# Side-chain swaps in a minibinder against Deinococcus radiodurans AnsA

The binder covered a stretch of loop and the neighbouring helical surface on the probable L-asparaginase (ansA) of Deinococcus radiodurans, a site that mixes nonpolar and charged side chains.

Target sequence: MPASLPRLALIHTGGTIASRPSPDGRGLTPQTPPALPGLEGVQVSEHQPFNLPSPHVTPAHMQQLAHLIEQLAGGHDAVVVTHGTDTLEETAFFLHLCLPAGLPVVLTGSMRHAEEVSWDGPGNLLDAAQVALCPQTAGRGPLVVFGGDIFDARTVTKVHTSAVDAFGGYPGPIGRIDRTAAGPQVHYFARPEPRPTFRPVTLERRVEILYAYAGWQGEGYAGALERADGLVIAALGTGNLPPELLPLIAATDKPVVLATRTHAGPILPVYGYAGGGATLVEAGAIPASFLNAHKARLLLLVLLNLGASREDIRRVFTQGVF

Starting binder, 101 residues: SDETLERLIEKAPRLIWEAYWLIREADELLDKGDPQTAIKMLQEALDTAQDALQDAERAISEAEELGNPELVREAKKLIEYAEMLVDQAQELLEEARQRLE

Folding the sequences together gives this model.
């Protein structure tokens, strides 16, 4: 067969990139998504499985999106997803866990809307499309492109509420897209890594997050544990909690995963005082490695829906096999 | 029956996760250049995943006869993951055997 034009699926899900100020002055409302700026020689199909501000997106919506992407895989060379920025990193990580490798999937959004001076929607959308179609992108799993930076779905996070360059994470971008006289140039700083794919059919299990703070004595823990099949605690520093949590964690067979409320860095269970991370892990808590609390929640949710034992869950988190 | 419930709750998920870990170890062995050992582990993974698939399919049949839609739904989750593991093990077996040829 002769070569055909590249085929790009553009999937809109909502967010500021698809919003404009309402005529009645009540703030931003969903609107028609922006057109993809001048991308010559590419066949574009457009899809809109839902149109939501990202705070309204749920894991069920993320699974719906994953299923649509799998349906489109046979007919397309790449996928771009537009998404609101508040939960974009969670959707990216869910897709990373649940989609097979191979088909490039790039998520993006905007911090500004179309009526703002210097709005970032068209640039991010074009960059995302060009990254998604770059041959070097194949096999990297879902990526986030924002402000010319290319981020891994496991580590990317929104680090500023309002800045145009709102995305970062530890250790940082894995690549860049820059414009040159010869056209766009995509550079990656790391090779693709193989990773497992998880395929839950349903998302009926429940995972709740608790947030540790100075003086916390475990308020809400018992109720959360009763409602949930597993917990994530955004713990202090390297994974430490007040001493009241130690016997509570020791008393349950349900998985309790320790993430950190700290901006960056892995759980390091080295402190031996009551509630220190070493004592919590001894009592059965599972270190989240480098995942923040809401990504640890998504991973735990997926594993529980696959019937993973507490030991399987521990191995996945601690061996970094995700 | 009691045996059907026991298989759904205890055996099929355990076999699925055993196969999962065998596949991870075999993939690492392929990266390290030991395809002979990887083939042995992948064959064990394939057999284990196929056993899990058989157990889950039997559990569906029993749960449908008992009229238990919750058990049918649980077994369907396990079947889909077991089928994915069978496909993964077969792909890696093909790759490993080609490296020996």
């Amino acid at each position: 067969m002769p070569a055909s034009l590249p085929r790009l699926a553009l999937i809109h899900t909502g967010g500021t990139i698809a919003s404009r100020p309402s005529p009645d002055g009540r703030g931003l409302t969903p609107q028609t998504p922006p057109a993809l700026p001048g991308l010559e020689g590419v066949q574009v199909s457009e899809h809109q499985p839902f149109n939501l501000p990202s705070p309204h997106v749920t894991p069920a919506h993320m699974q719906q999106l994953a299923h649509l992407i799998e349906q489109l895989a046979g007919g397309h060379d790449a996928v771009v997803v537009t998404h609101g920025t508040d939960t974009l990193e969670e959707t990216a990580f869910f897709l990373h866990l649940c989609l097979p490798a191979g088909l490039p999937v790039v998520l993006t959004g905007s911090m500004r809307h179309a009526e703002e001076v210097s709005w970032d929607g068209p640039g991010n959308l074009l960059d995302a499309a060009q990254v998604a179609l770059c041959p070097q992108t194949a096999g990297r799993g879902p990526l986030v492109v924002f402000g010319g930076d290319i981020f891994d779905a496991r580590t990317v996070t929104k680090v500023h509420t309002s800045a145009v360059d709102a995305f970062g994470g530890y250790p940082g971008p894995i690549g860049r897209i820059d414009r040159t006289a010869a056209g766009p140039q995509v550079h990656y700083f790391a090779r693709p890594e193989p990773r497992p794919t998880f395929r839950p059919v349903t998302l009926e299990r429940r995972v709740e997050i608790l947030y540790a703070y100075a003086g916390w004595q475990g308020e809400g823990y018992a109720g959360a544990l009763e409602r949930a099949d597993g917990l994530v605690i955004a713990a202090l520093g390297t994974g430490n909690l007040p001493p009241e949590l130690l016997p509570l964690i020791a008393a349950t067979d349900k998985p309790v995963v320790l993430a950190t409320r700290t901006h960056a860095g892995p759980i390091l269970p080295v402190y031996g005082y009551a509630g220190g991370g070493a004592t919590l892990v001894e009592a059965g808590a599972i270190p989240a490695s480098f995942l923040n609390a809401h990504k640890a929640r998504l991973l735990l949710l997926v594993l529980l829906n696959l019937g993973a034992s507490r030991e399987d869950i521990r191995r996945v988190f601690t061996q970094g096999v995700f | 029956s009691d045996e059907t419930l026991e298989r759904l709750i205890e055996k099929a998920p355990r076999l699925i996760w055993e196969a999962y870990w065998l596949i991870r170890e075999a993939d690492e062995l392929l990266d390290k250049g030991d395809p002979q050992t990887a083939i042995k582990m992948l064959q064990e993974a394939l057999d284990t995943a196929q056993d899990a698939l058989q157990d889950a399919e039997r559990a569906i049949s029993e749960a449908e006869e008992l009229g238990n839609p919750e058990l049918v739904r649980e077994a369907k989750k396990l079947i889909e993951y077991a089928e994915m593991l069978v496909d993964q093990a077969q792909e890696l077996l093909e790759e490993a055997r080609q490296r020996l040829e």

All structures and outcomes here were predicted by computation, and none was checked by experiment. Each candidate was built on the baseline, the best design up to that point, and compared with it.

## M84L

Once M84L was made, the predicted interaction with the target was severely undermined. M84, on binder helix 3, had rested against target R199, and with leucine there the binder could not be placed reliably. Leucine is also nonpolar but is shorter and branched, so hydrophobicity alone was apparently not enough.

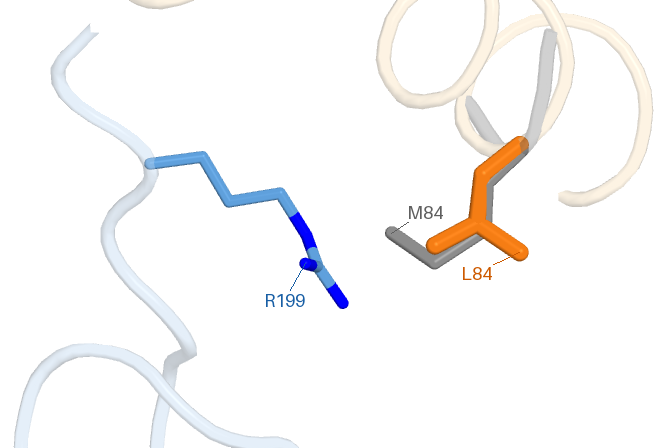
M84L near target R199, with the old binder laid onto the new pose, the old side chain in gray, the new one in orange and the target in blue. Only one of the repeated predictions is pictured each time, with dashes for its possible hydrogen bonds; the text follows the consensus of the predictions, so the two can differ.

## M84K

Against the baseline, M84K was predicted to lose on binding by a wide margin. No trustworthy pose emerged to show what became of the contact with target R199. A lysine beside that arginine would bring like charges together, which may have contributed.

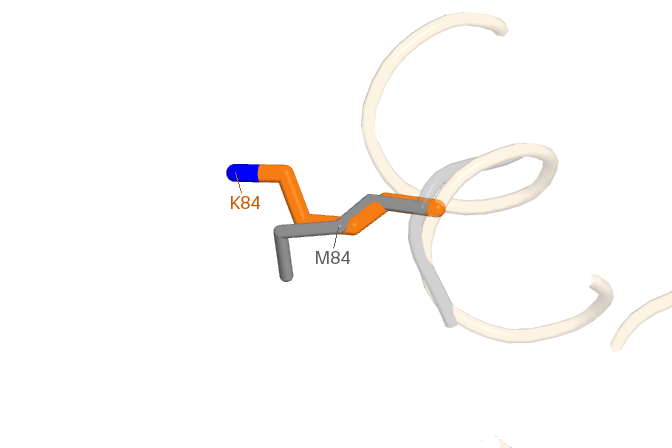
M84K, with the old binder laid onto the new pose.

## M84D

The predicted effect of M84D was weaker binding, though the drop was smaller than with leucine or lysine. Aspartate could in principle pair with target R199, but it offers little of methionine's packing surface. The pose was too uncertain to establish any salt bridge.

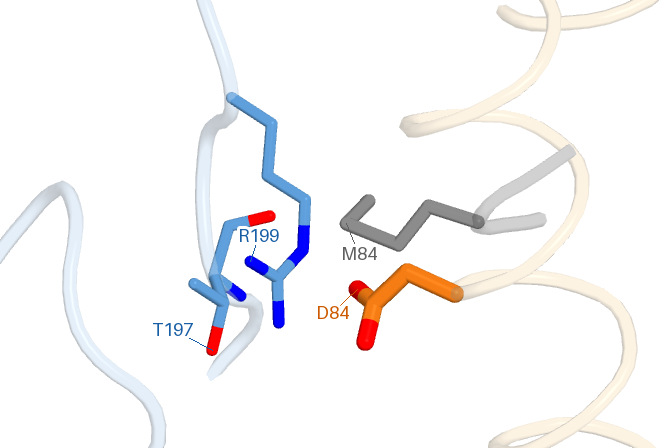
M84D with target T197 and R199.

## M84W

Under the M84W variant, interaction with the target was predicted to be favoured. Tryptophan kept the contact with target R199 and reached T197 as well, while binder Y81 also settled against R199. A broad, flat ring can lie along an arginine side chain, which may explain why it suited this loop better than the smaller residues did. This candidate became the baseline.

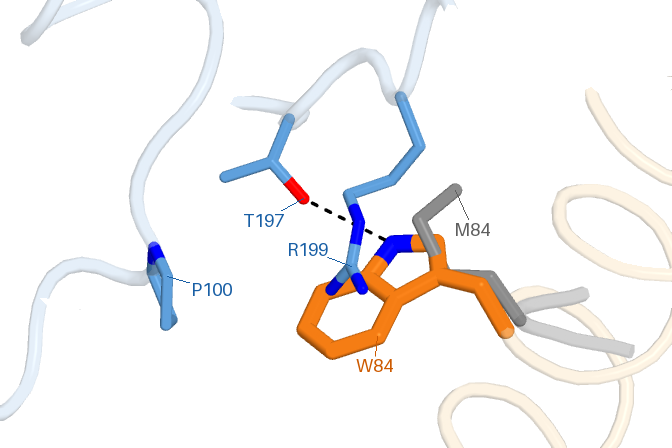
M84W with target P100, T197 and R199.

## W21Q and W84T

Once W21Q and W84T were made, the modelled interaction was greatly weakened. W21, on binder helix 1, had hydrogen-bonded to target D312 and leaned on R315 and V316, while binder W84 had covered target T197 and R199. With smaller polar residues at both sites, no dependable pose was found. Lost aromatic surface was a plausible cause, but neither swap could be blamed separately.

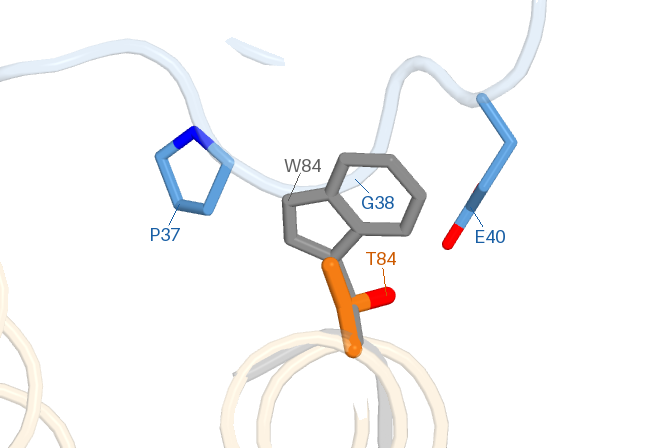
W84T near target P37, G38 and E40, with the old binder superimposed on the new pose.

## W21Y and W84Q

Against the baseline, W21Y with W84Q was expected to lose heavily on binding. The binder's placement was again unresolved, leaving the fate of the tryptophans' contacts around target D312 and R199 unknown. Keeping a ring at binder position 21 was not sufficient when glutamine stood at 84.

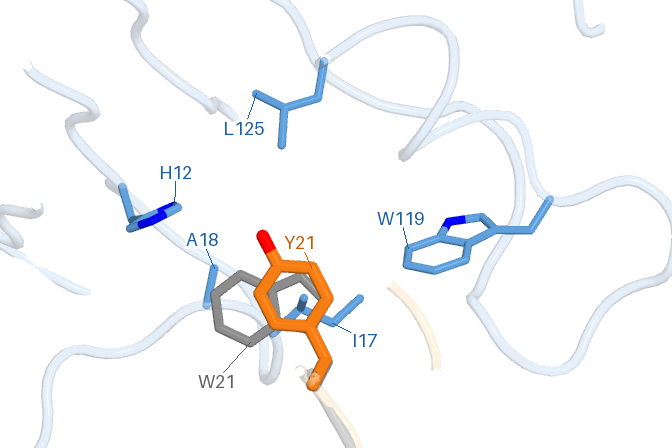
W21Y near target H12, I17, A18, W119 and L125, with the old binder superimposed on the new pose.

## W21S, D31V and K77Q

With W21S, D31V and K77Q together, the predicted effect was much weaker binding. In the baseline, binder K77 had lain against target V201 and T202, hydrogen-bonded to T202 and formed a salt bridge with E204. Binder D31 had only grazed target P194. Removing the charge at 77 or the ring at 21 could each have been costly, but the combined swaps and an unreliable pose left the cause open.

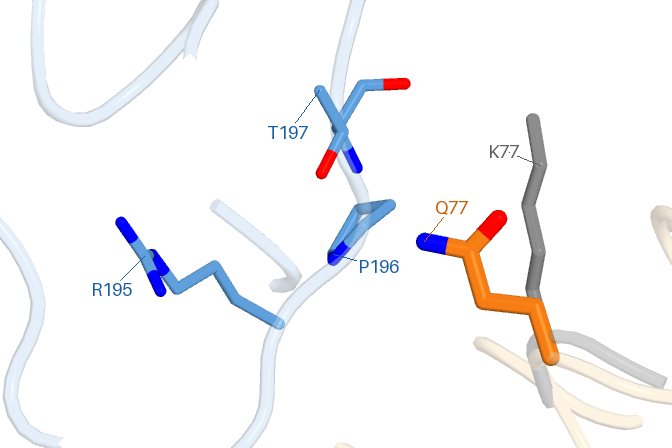
K77Q near target R195, P196 and T197, with the old binder laid onto the new pose.

## W17Y

Under the W17Y variant, interaction with the target was predicted to be strongly disfavoured. W17, on binder helix 1, had nestled among target F198, L303, A308, D312 and V316 and hydrogen-bonded to the backbone of L306. The tyrosine candidate gave no credible pose. Its smaller ring probably could not fill that largely nonpolar patch or place its donor where the indole NH had been.

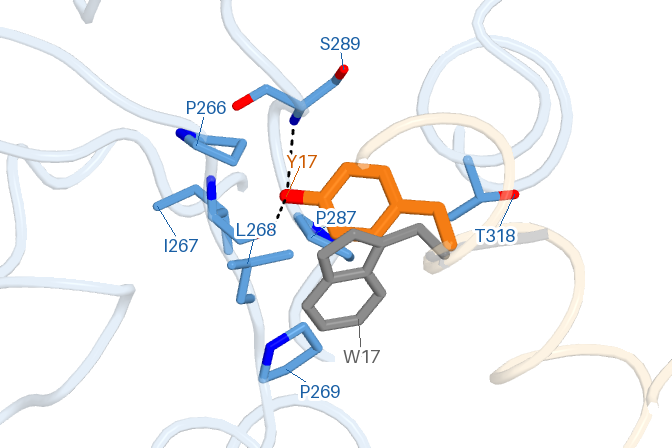
W17Y near target P266, I267, L268 and P269, with the old binder laid onto the new pose.

## W21F, R24Y and D27L

Once W21F, R24Y and D27L were made, the computed interaction was strengthened. All three sat on binder helix 1. F21 gave up the hydrogen bond to target D312, kept R315 and V316, and added V321. Y24 lay against target P196 and V321, as the arginine had. L27 reached target P194, R195 and P196, where aspartate had made no lasting contact.

Elsewhere, binder Y20 gained packing and a backbone hydrogen bond with target V321, and binder D31 formed a salt bridge with target R191, while binder W17 lost its bond to target L306. Better nonpolar cover of the prolines and valine may have driven the gain, though this candidate did not separate the swaps. All three were carried forward.

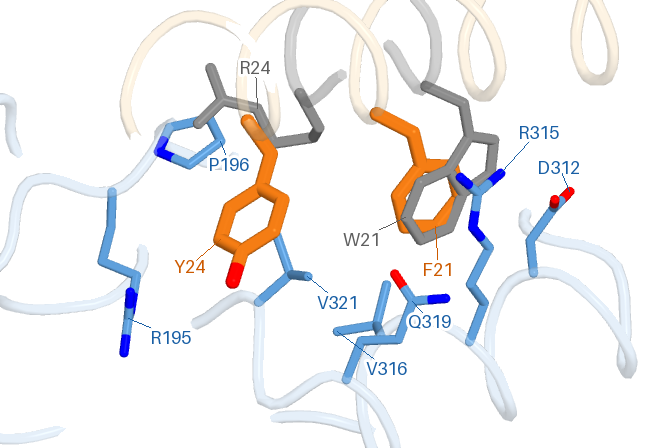
W21F and R24Y with target R195, P196, D312, R315, V316 and V321.

## P13R

Against the baseline, P13R was predicted to win on binding. The proline, on binder helix 1, had only brushed target G307, whereas arginine lay against it and hydrogen-bonded to its backbone. Binder Q88 also gained a bond to the backbone of target T197, although binder L27 left target P196 and binder K77 lost its bond to target T202. Glycine leaves its backbone accessible to a long donor, and removing a proline may also have steadied the helix. R13 joined the baseline.

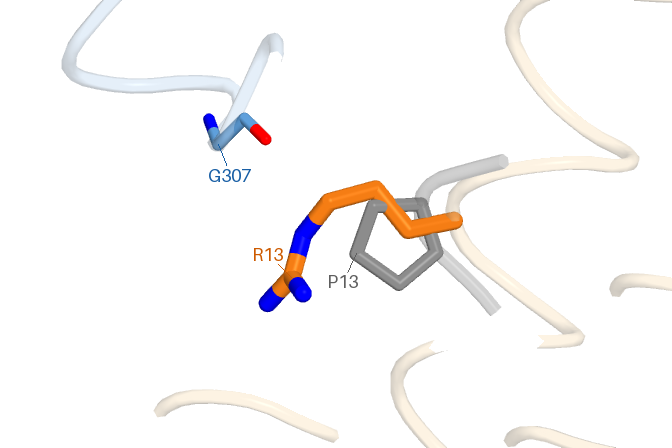
P13R with target G307.

## Y20Q

The expected effect of Y20Q was that binding became neither stronger nor weaker. On binder helix 1, tyrosine had touched target P196, F198 and V321 and bonded to the V321 backbone. Glutamine kept F198 and bonded to the target's T197 backbone instead.

The surrounding contacts shifted too. Binder W17 regained its bond to target L306, binder F21 met target D312, and binder E25 formed a salt bridge with target R315. Meanwhile binder I23 left target P196, and binder L27 left target P194 and R195. Gains and losses appeared to cancel, and the baseline kept Y20.

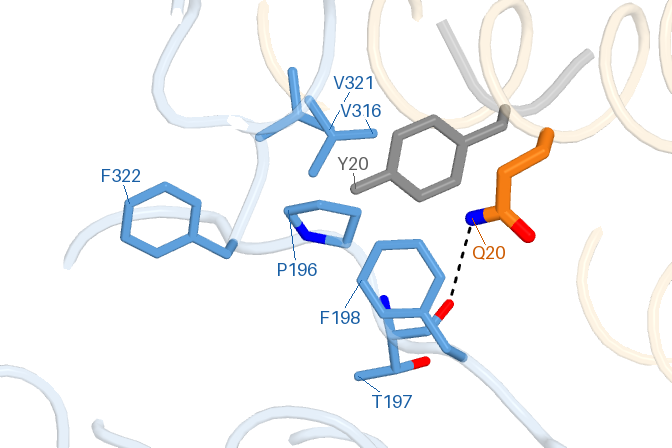
Y20Q with target P196, T197, F198 and V321.

## D31W

Under the D31W variant, interaction with the target was expected to be disfavoured. Tryptophan, on binder helix 1, traded the salt bridge with target R191 for packing along R191, P192 and E193. Binder F21, E25 and L27 gained contacts, but binder R13 and Y24 lost their packing against target G307 and P196, respectively. The charge pair seemed to be worth more than bulk on this polar stretch, and D31 stayed.

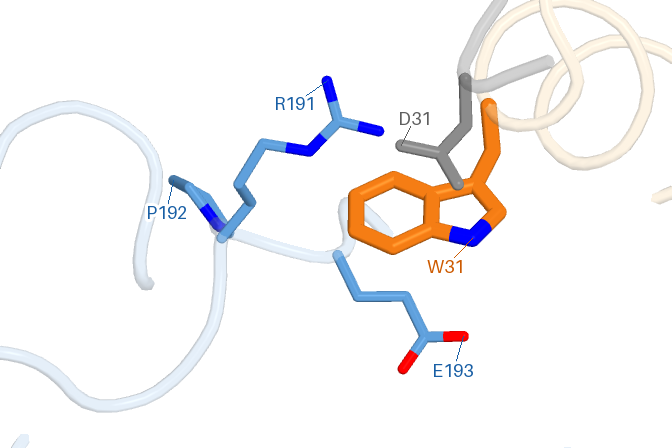
D31W with target R191, P192 and E193.

## Y20W

Once Y20W was made, the predicted interaction was undermined. Tryptophan retained target P196, F198 and V321, added V316, and moved the backbone hydrogen bond from V321 to T197. The shifts elsewhere matched those seen with Y20Q. The contacts did not account for the loss, although the larger ring may have fitted awkwardly. The baseline was unchanged.

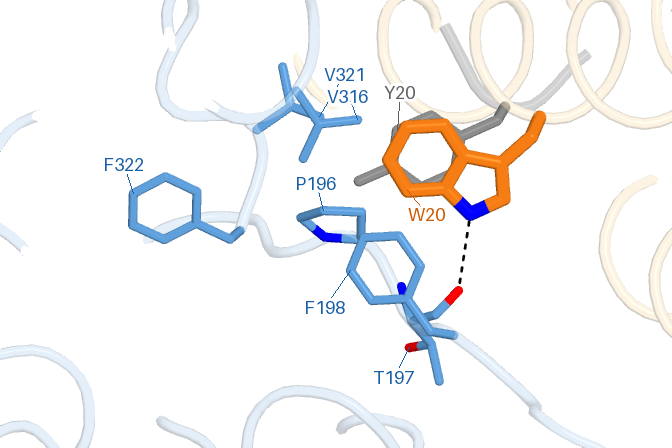
Y20W with target P196, T197, F198, V316 and V321.

## Y20F

Against the baseline, Y20F came out ahead on predicted binding. Phenylalanine preserved the packing against target P196, F198 and V321 but, lacking the hydroxyl, made no bond to the V321 backbone. The shifts elsewhere were the same as with glutamine and tryptophan, so they could not alone explain the gain. Phenylalanine perhaps offered more nonpolar cover than glutamine without tryptophan's bulk or the need to accommodate tyrosine's hydroxyl. F20 was carried forward.

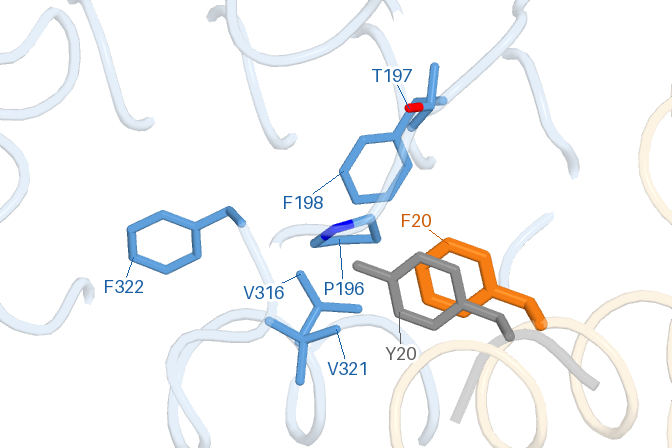
Y20F with target P196, F198 and V321.

## Y24R

Y24R restored the starting residue, and its predicted effect was weaker binding. Arginine kept target P196 and V321, lost R195, and hydrogen-bonded to the side chain and backbone of Q319. Binder R13 recovered a bond to target G307 that had lapsed, and binder L27 returned to target P194 and R195. However, binder W17 lost both its packing and its bond with target L306, and binder F21 left target V321.

The new hydrogen bonds apparently did not make up for these losses, and a positive charge near target R195 may have added to the cost. This single swap supported a contribution from Y24 itself, which was retained.

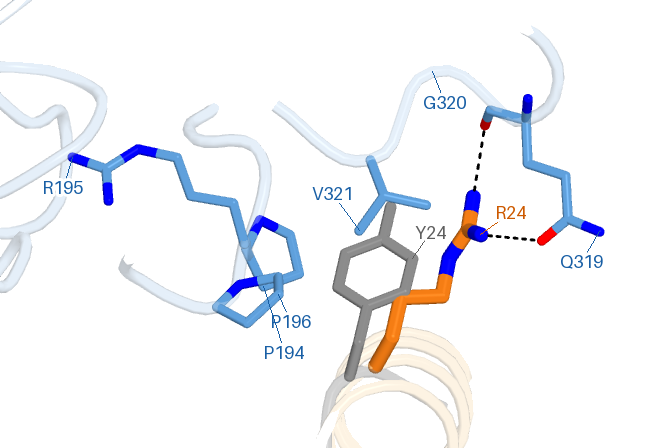
Y24R with target R195, P196, Q319 and V321.

## The resulting design: P13R, Y20F, W21F, R24Y, D27L and M84W

The best design overall was the baseline reached with Y20F, and it was predicted to bind far better than the start, with a confidently modelled interface.

Final sequence: SDETLERLIEKARRLIWEAFFLIYEALELLDKGDPQTAIKMLQEALDTAQDALQDAERAISEAEELGNPELVREAKKLIEYAEWLVDQAQELLEEARQRLE

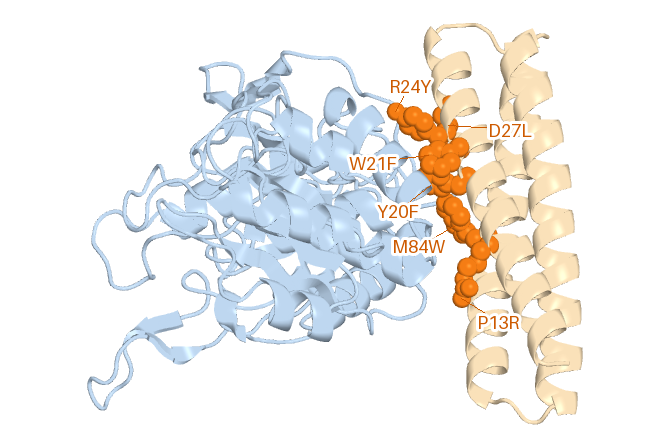
The whole final complex, with the target in pale blue, the binder in pale orange and the side chains that differ from the start as orange spheres.

## What this target wanted from a binder

The predictions favoured an aromatic face on binder helix 1: tryptophan at 17 against target F198, L303 and L306, phenylalanines at 20 and 21 over target P196, F198, V316 and V321, and tyrosine at 24 beside target R195 and P196. On helix 3 they favoured tryptophan at 84, lying with binder Y81 along target R199. Binder L27 was never tested alone, and its contacts did not persist.

Around that core, the favoured design used charged residues. Binder R13 sat against target G307, while binder E25, D31, E74 and K77 paired with target R315, R191, R205 and E204, respectively. Of those salt-bridging residues, only D31 was probed by a single swap.

The predictions argued against tyrosine at binder position 17, arginine at 24, tryptophan at 20 or 31, and leucine, lysine or aspartate at 84. They also disfavoured the combinations that put smaller polar residues at 21 or 84. Overall, they rewarded rings sized to their sites more consistently than added bulk or extra hydrogen bonds.